# Substitutions in a minibinder designed against an RNA polymerase sigma factor

Target sequence (an RNA polymerase sigma factor, or possibly one domain of it): MKKSKLEPYFVQFITENKEDFYRLAYSYVKNQADALDIVQDSIKKGLLSLDSMRDKRSIKSWFYRIVVNTSLDYIRKKKKVTFMNVETLDYFSSGKEDVYKHFDLERSLEALPEKYRRVIVLRYFEDLKIEEVAEVLDENESTIKTRIYRALDMLRIKLK

Starting minibinder sequence (81 residues): MTIAEKKALIARLEGEAREKQRQAVELIKSVPADDDPNPDMSQEEDERKVERIIELMRQVKLRLFALMFLQTEVAAMEAAQ

Predicted starting complex, target first:
Amino acid sequence: MKKSKLEPYFVQFITENKEDFYRLAYSYVKNQADALDIVQDSIKKGLLSLDSMRDKRSIKSWFYRIVVNTSLDYIRKKKKVTFMNVETLDYFSSGKEDVYKHFDLERSLEALPEKYRRVIVLRYFEDLKIEEVAEVLDENESTIKTRIYRALDMLRIKLK
Amino acid sequence: MTIAEKKALIARLEGEAREKQRQAVELIKSVPADDDPNPDMSQEEDERKVERIIELMRQVKLRLFALMFLQTEVAAMEAAQ
Repeated sequence: MKKSKLEPYFVQFITENKEDFYRLAYSYVKNQADALDIVQDSIKKGLLSLDSMRDKRSIKSWFYRIVVNTSLDYIRKKKKVTFMNVETLDYFSSGKEDVYKHFDLERSLEALPEKYRRVIVLRYFEDLKIEEVAEVLDENESTIKTRIYRALDMLRIKLK
Repeated sequence: MTIAEKKALIARLEGEAREKQRQAVELIKSVPADDDPNPDMSQEEDERKVERIIELMRQVKLRLFALMFLQTEVAAMEAAQ
């Protein structure tokens, strides 16, 4: 594989932001080892596809998309393997992992449909601007704003 | 930090997270329903309320994330004794 001129930018970006990517992956899998695997896989995917990045000023949104997609693929693959090889679905059913039982807001956030939850996670956990969230998710900004309001309305109903 | 000091920090962060959650929930409950824009409230006021909710939610999540690591560290330190 030919060395990309963008590789030094990518390496610096990863070095400066690796906790953010770990936190994002962890929000999906709730497992430290799996979150590290996802970040490592995402870095590999990023290195292999650097030349497909359209604008180096958007490396942030481009790589966040890779982490999101890698996390979702990991969840899908884990479901298949668990179903075929093990009767239990403990990985996804560990939603009863109530580390902090007095945090109904966080439980309500985790219960949101993925379409809404990912907007909330990117907007406030990763502190991405609306424009950046739109780029990561391949949606327009008005859709992202509408989904934020919808997510808050769904939370209002669940929290009563 | 000692185990006792980490446990004190855990209790403090948990208290802060609960208070910030309480504030966020209050604001979430005050958001107008989708079909009822308040004619007496500017769109800027609604946007500021949404941004404050988002910031409070972030403050809760960051504290819960830190608590996860602190509790793991304490468990490891206790097992080593």

The site is largely helical. Target Leu152, Leu155 and Leu159 offer a hydrophobic surface, a loop presents target Phe103, and target Leu109, Arg123 and Tyr124 form a central patch. Binder helix 1 meets Phe103 and the leucine-rich surface, while helix 2 runs from target Tyr149 across the central patch to target Tyr22, Arg23 and Tyr26. All structures and effects on binding are computed predictions rather than measurements.

Each trial modifies the running best, initially the starting design, and is compared with it. Substitutions always refer to the binder.

## Packing along the two binder helices

Trial 1 introduces p.Met68Trp, and predicted binding is weaker. Binder Met68, late in helix 2, rests against target Tyr26. The variant has no reliable pose, so it is only an inference that a rigid indole fits less well here than flexible methionine.

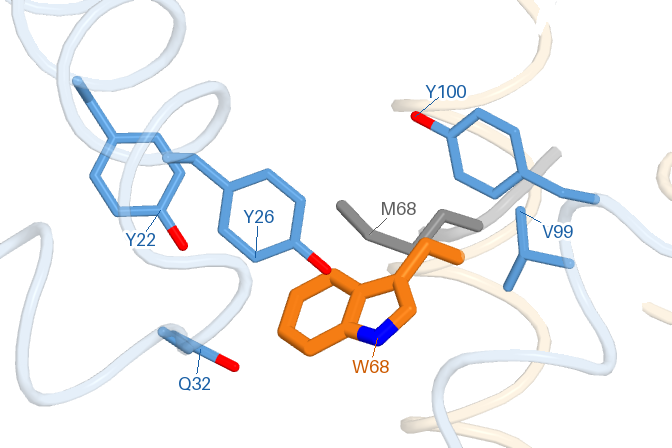
Close-up of p.Met68Trp, with the old side chain in gray, the new one in orange, and target residues including Tyr22, Tyr26 and Gln32 in blue. Here and below, any dashes link polar atoms that lie close in one sampled model; the discussion ignores those that don't recur across predictions.

In trial 2, p.Met57His is predicted to be harmful. Binder Met57, midway along helix 2, lies against target Leu109 and Tyr124. The variant cannot be placed with confidence, but a polar ring plausibly suits this hydrophobic patch poorly.

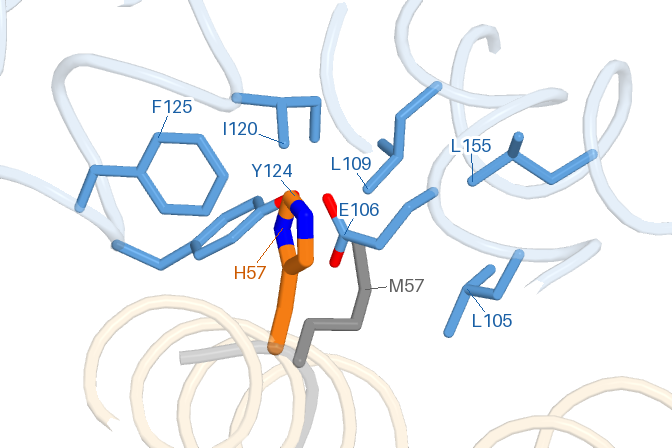
The p.Met57His variant laid onto the earlier pose, with target Leu109, Ile120 and Tyr124.

Trial 3, p.Lys29Trp, is expected to reduce affinity. Binder Lys29 in helix 1 touches target Lys160 and hydrogen-bonds to its backbone. The position of the tryptophan is uncertain, though its bulk may be hard to accommodate. The starting design remains the running best.

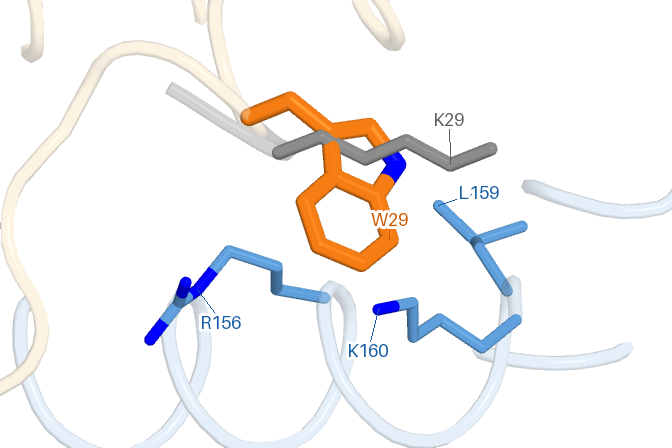
Substitution p.Lys29Trp beside target Arg156, Leu159 and Lys160.

With p.Val60Leu in trial 4, predicted binding is stronger. Binder Val60 in helix 2 only grazes target Phe103 and Glu106, whereas leucine packs against Phe103. Its extra carbon probably supplies the reach to meet the aromatic ring. Elsewhere, binder Lys61 gains packing with target Tyr124, and binder Arg18 loses packing with target His102. Leu60 is carried forward.

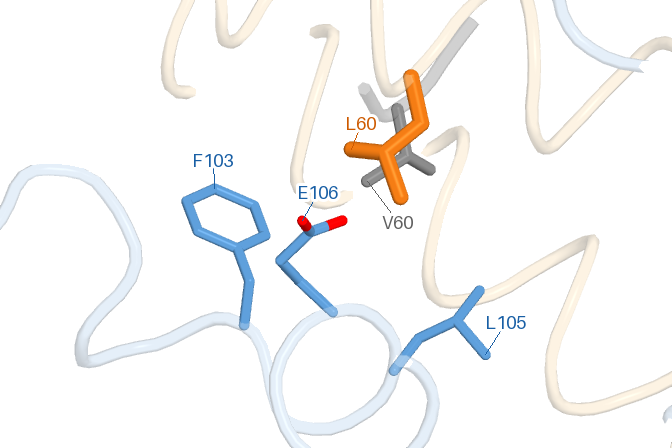
Substitution p.Val60Leu with target Phe103, Leu105 and Glu106.

## Polar contacts and the central patch

Trial 5, p.Asp34Val + p.Ile54Glu, is strongly disfavored by the calculation. Asp34, in the binder loop, forms a salt bridge with target Arg150 while lying near the like-charged target Asp153. Binder Ile54 in helix 2 leans on target Arg123. No dependable pose emerges, and the cause could be the removed salt bridge, the new charge at a packing position, or both.

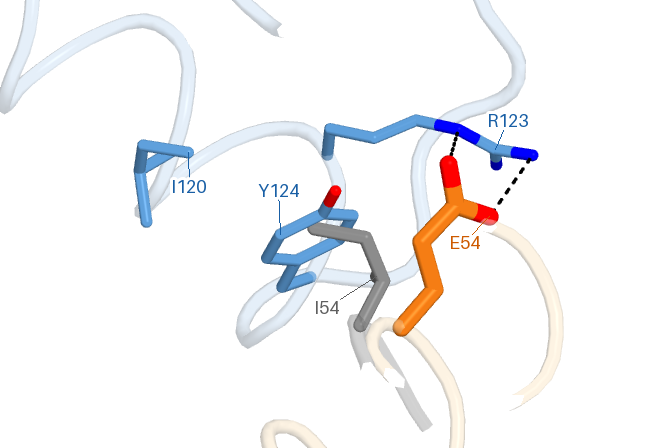
Substitution p.Ile54Glu with target Ile120, Arg123 and Tyr124.

In trial 6, p.Gln21Val is predicted to weaken binding greatly. Binder Gln21 in helix 1 packs with target Phe103 and Leu105 and hydrogen-bonds to the backbone of target Asp104 and Leu105. The variant's placement is unresolved, but a valine side chain cannot make those bonds, which probably accounts for the loss.

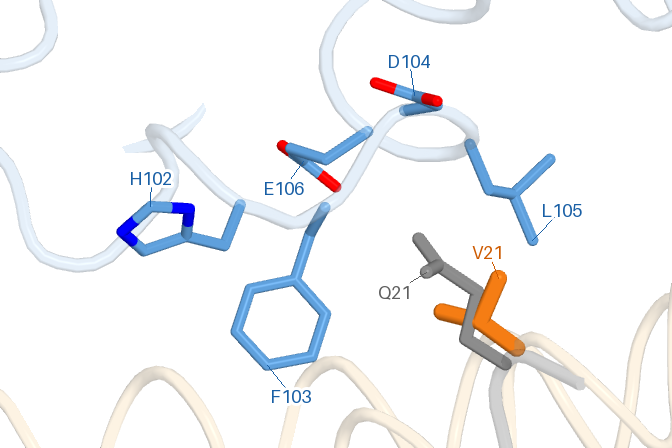
The p.Gln21Val variant laid onto the earlier pose, with target Phe103, Asp104 and Leu105.

Trial 7 combines p.Gln21Asn + p.Ile54Glu, and predicted binding is much weaker. The substitutions affect the same backbone hydrogen bonds and the packing against target Arg123, and they leave no trustworthy pose. Asparagine keeps the amide but may be too short to reach, although its effect cannot be separated from that of the glutamate.

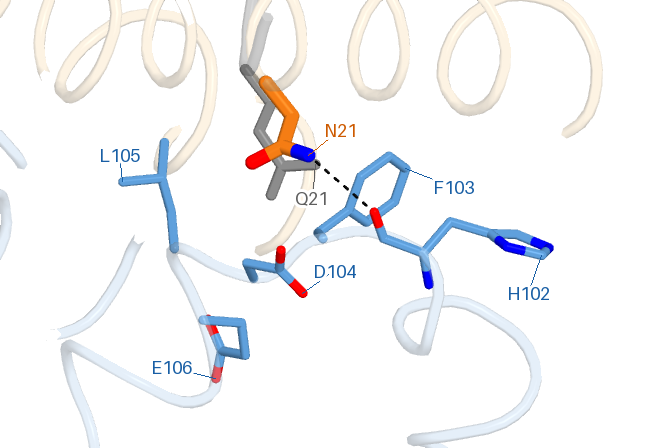
Substitution p.Gln21Asn beside target His102 through Glu106.

Trial 8, p.Lys61Asp, is expected to enhance affinity. Binder Lys61 in helix 2 forms a salt bridge with target Glu106 but sits near the positive target Lys30. Aspartate pairs with target Arg23 instead and touches target Phe125 as well as Tyr124. The basic neighbors appear to favor an acid here, even with Glu106 close by. Asp61 joins the running best.

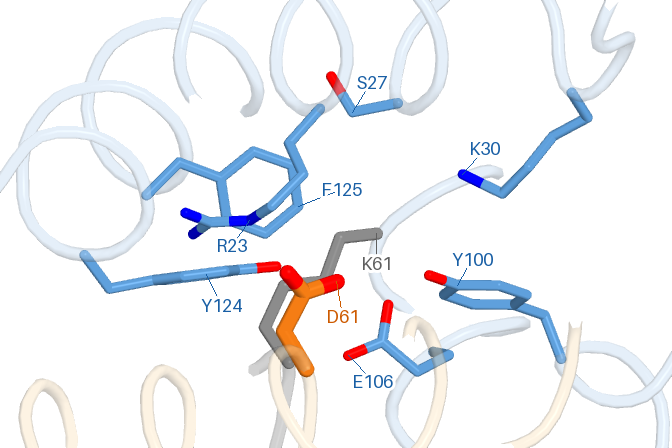
Substitution p.Lys61Asp among target Arg23, Lys30, Glu106, Tyr124 and Phe125.

In trial 9, p.Ile54Ala + p.Leu60Ser is predicted to be very harmful. Binder Ile54 contacts target Arg123 and Tyr124, and binder Leu60 contacts target Phe103 and Leu105. The variant does not dock convincingly. Both replacements remove nonpolar surface from helix 2, a likely cause that cannot be assigned to either alone.

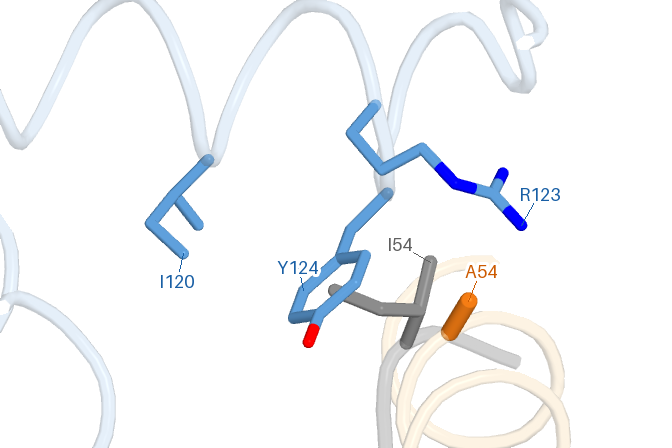
Substitution p.Ile54Ala with target Ile120, Arg123 and Tyr124.

## The binder loop and flanking helices

Trial 10, p.Asp34Tyr + p.Ile54Tyr, is predicted to be harmless, with binding about unchanged. Binder Tyr34 replaces an acid near target Asp153, makes a backbone hydrogen bond to that residue, and packs with target Thr146, Tyr149 and Arg150. Binder Tyr54 keeps target Tyr124, trades Arg123 for Ile120 and Ile148, and hydrogen-bonds to the Ile148 backbone. These gains may be offset as binder Met57 loses target Ile120 and Tyr124, and binder Ile28 loses target Leu155. Neither tyrosine is retained.

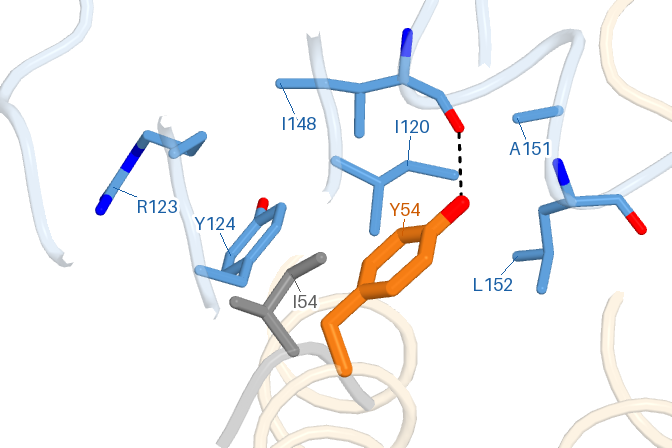
Substitution p.Ile54Tyr with target Ile120, Arg123, Tyr124 and Ile148.

For p.Val25Trp + p.Phe69Ile in trial 11, predicted binding is far weaker. Binder Val25 in helix 1 touches target Leu159. Tryptophan adds target Asp104, Leu105, Ser108 and Leu155, including a hydrogen bond to Asp104, but binder Ile28 loses its contact with Leu159. In helix 2, binder Phe69 rests on target Tyr22, whereas isoleucine finds no stable partner. Either crowding or lost aromatic packing could outweigh the added contacts.

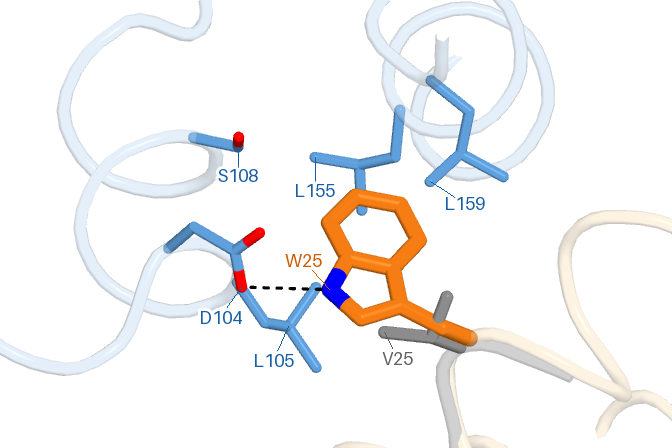
Substitution p.Val25Trp with target Asp104, Leu105, Ser108, Leu155 and Leu159.

Trial 12, p.Asp34Arg + p.Glu47Gln, is expected to reduce affinity sharply. Binder Arg34 removes the like-charge pairing with target Asp153 but only brushes target Arg150. Binder position 47 in helix 2 skims target Tyr149 before and after, and binder Met57 loses target Ile120. Repulsion between the arginines is possible, but these small changes do not readily explain so large an effect.

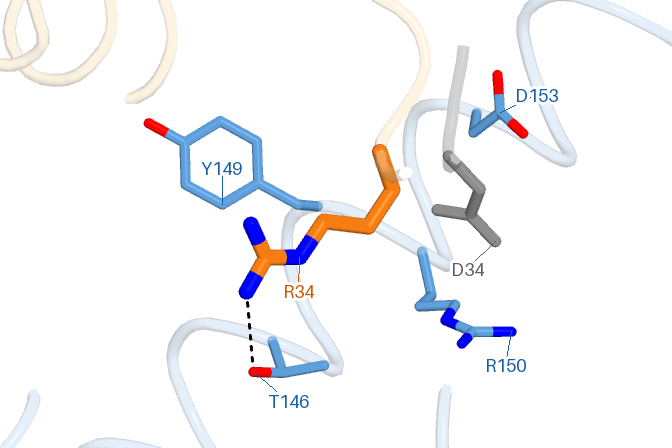
Substitution p.Asp34Arg near target Thr146, Tyr149, Arg150 and Asp153.

## The ends of the interface

In trial 13, p.Leu67Ile + p.Phe69Lys is predicted to be helpful. Late in helix 2, binder position 67 contacts target Val99 with either side chain. Binder Lys69 exchanges packing against target Tyr22 for a salt bridge with target Glu19, and binder Thr72 gains contact with target Gln32. The charge pair is a plausible contributor, but the trial does not isolate it. Both substitutions are carried forward.

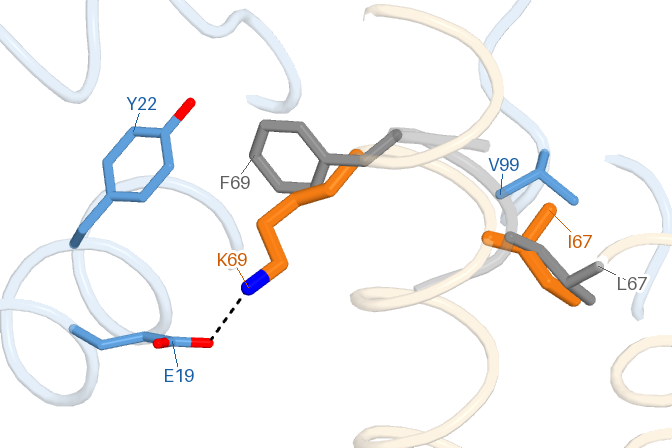
Substitutions p.Leu67Ile + p.Phe69Lys with target Glu19, Tyr22 and Val99.

Trial 14, p.Val31Leu + p.Asp46Ile, is favored by the calculation. In the binder loop, Val31 scarcely reaches target Arg156, whereas leucine settles against target Leu152. Binder position 46 in helix 2 has no persistent target contact in either form. Binder Asp34 gains packing and a backbone hydrogen bond with target Asp153, while binder Met57 and Leu60 lose target Leu105. The new hydrophobic contact may seat the loop better, although an indirect effect of Ile46 is also possible. Both enter the running best.

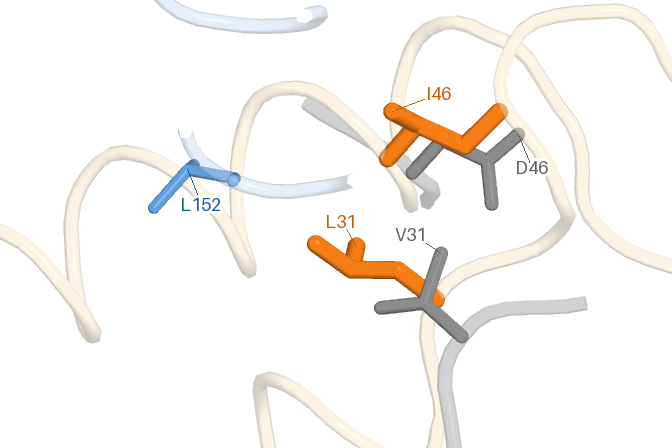
Substitutions p.Val31Leu + p.Asp46Ile with target Leu152.

## Leucine-rich and aromatic surfaces

With p.Lys29Met + p.Val50Leu in trial 15, predicted binding is essentially unchanged. Binder position 29 still meets target Leu159 and Lys160, and position 50 in helix 2 still meets target Tyr149 and Leu152. The binder loop gains contacts with target Tyr149 and Arg150, while helix 1 loses some packing with target Leu155 and Leu159, perhaps an even exchange. The pair is not kept.

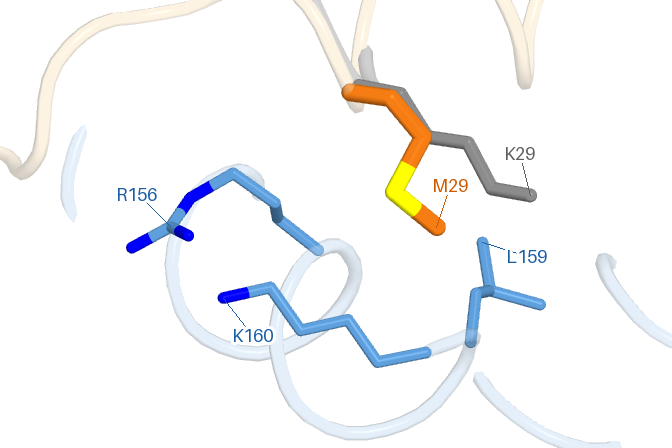
Substitution p.Lys29Met beside target Arg156, Leu159 and Lys160.

Trial 16, p.Ala17Met, is predicted to weaken binding. Either residue at this helix 1 position touches target Phe103. With methionine, however, binder Leu60 loses that ring, binder Arg18 loses its hydrogen bond to the target His102 backbone, and binder Met57 shifts from target Leu109 to Leu105. The larger side chain may displace its neighbors, and Ala17 stays.

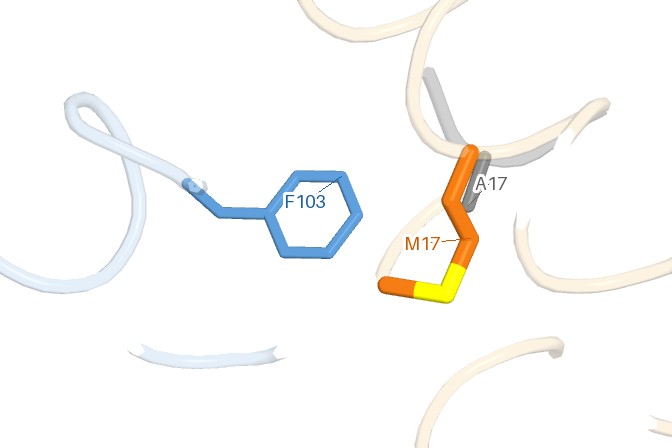
Substitution p.Ala17Met with target Phe103.

In trial 17, p.Asp34Ala + p.Ile54Phe is disfavored by the calculation. Binder Ala34 preserves the packing and backbone hydrogen bond with target Asp153. Binder Phe54 keeps target Arg123 and Tyr124 and adds Ile120 and Ile148, while binder Met57 exchanges Ile120 for target Leu105. As with tyrosine, the ring may compete with Met57 for space, though the alanine could also contribute. Neither is retained.

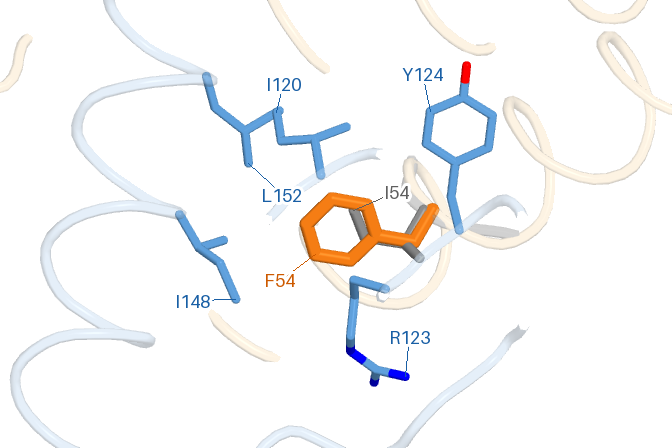
Substitution p.Ile54Phe with target Ile120, Arg123, Tyr124 and Ile148.

## The whole interface

The best design overall carries p.Val31Leu + p.Asp46Ile + p.Val60Leu + p.Lys61Asp + p.Leu67Ile + p.Phe69Lys. Its predicted binding is much stronger than that of the starting design, and its interface is modelled with confidence.

Final sequence: MTIAEKKALIARLEGEAREKQRQAVELIKSLPADDDPNPDMSQEEIERKVERIIELMRQLDLRLFAIMKLQTEVAAMEAAQ

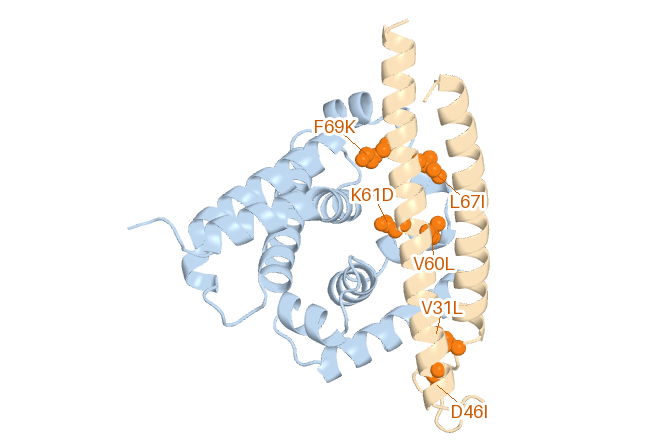
The final complex, with the target in pale blue, the binder in pale orange, and side chains that differ from the start as orange spheres.

The predictions favor a binder with a closely fitted aliphatic face: Met57 on target Leu109, Ile120 and Tyr124, Leu60 and a small Ala17 on target Phe103, and Met68 on target Tyr26. Binder Val25, Leu31 and Ile54 extend this face, although they are varied only in pairs. Binder Ile28, Leu64 and Phe65 also pack broadly in the model but are untested.

Among polar contacts, the calculation favors glutamine at binder position 21, reaching the backbone of target Asp104 and Leu105, and aspartate at 61, facing target Arg23. Binder Lys69, opposite target Glu19, is favored in combination with Ile67.

The predictions argue against tryptophan at binder positions 29 and 68, methionine at 17, valine at 21 and histidine at 57. Pairs that shrink Ile54 or make it acidic are strongly disfavored. Larger side chains appear useful where they close a gap, but bring no predicted gain where they seem to crowd neighbors that already fit.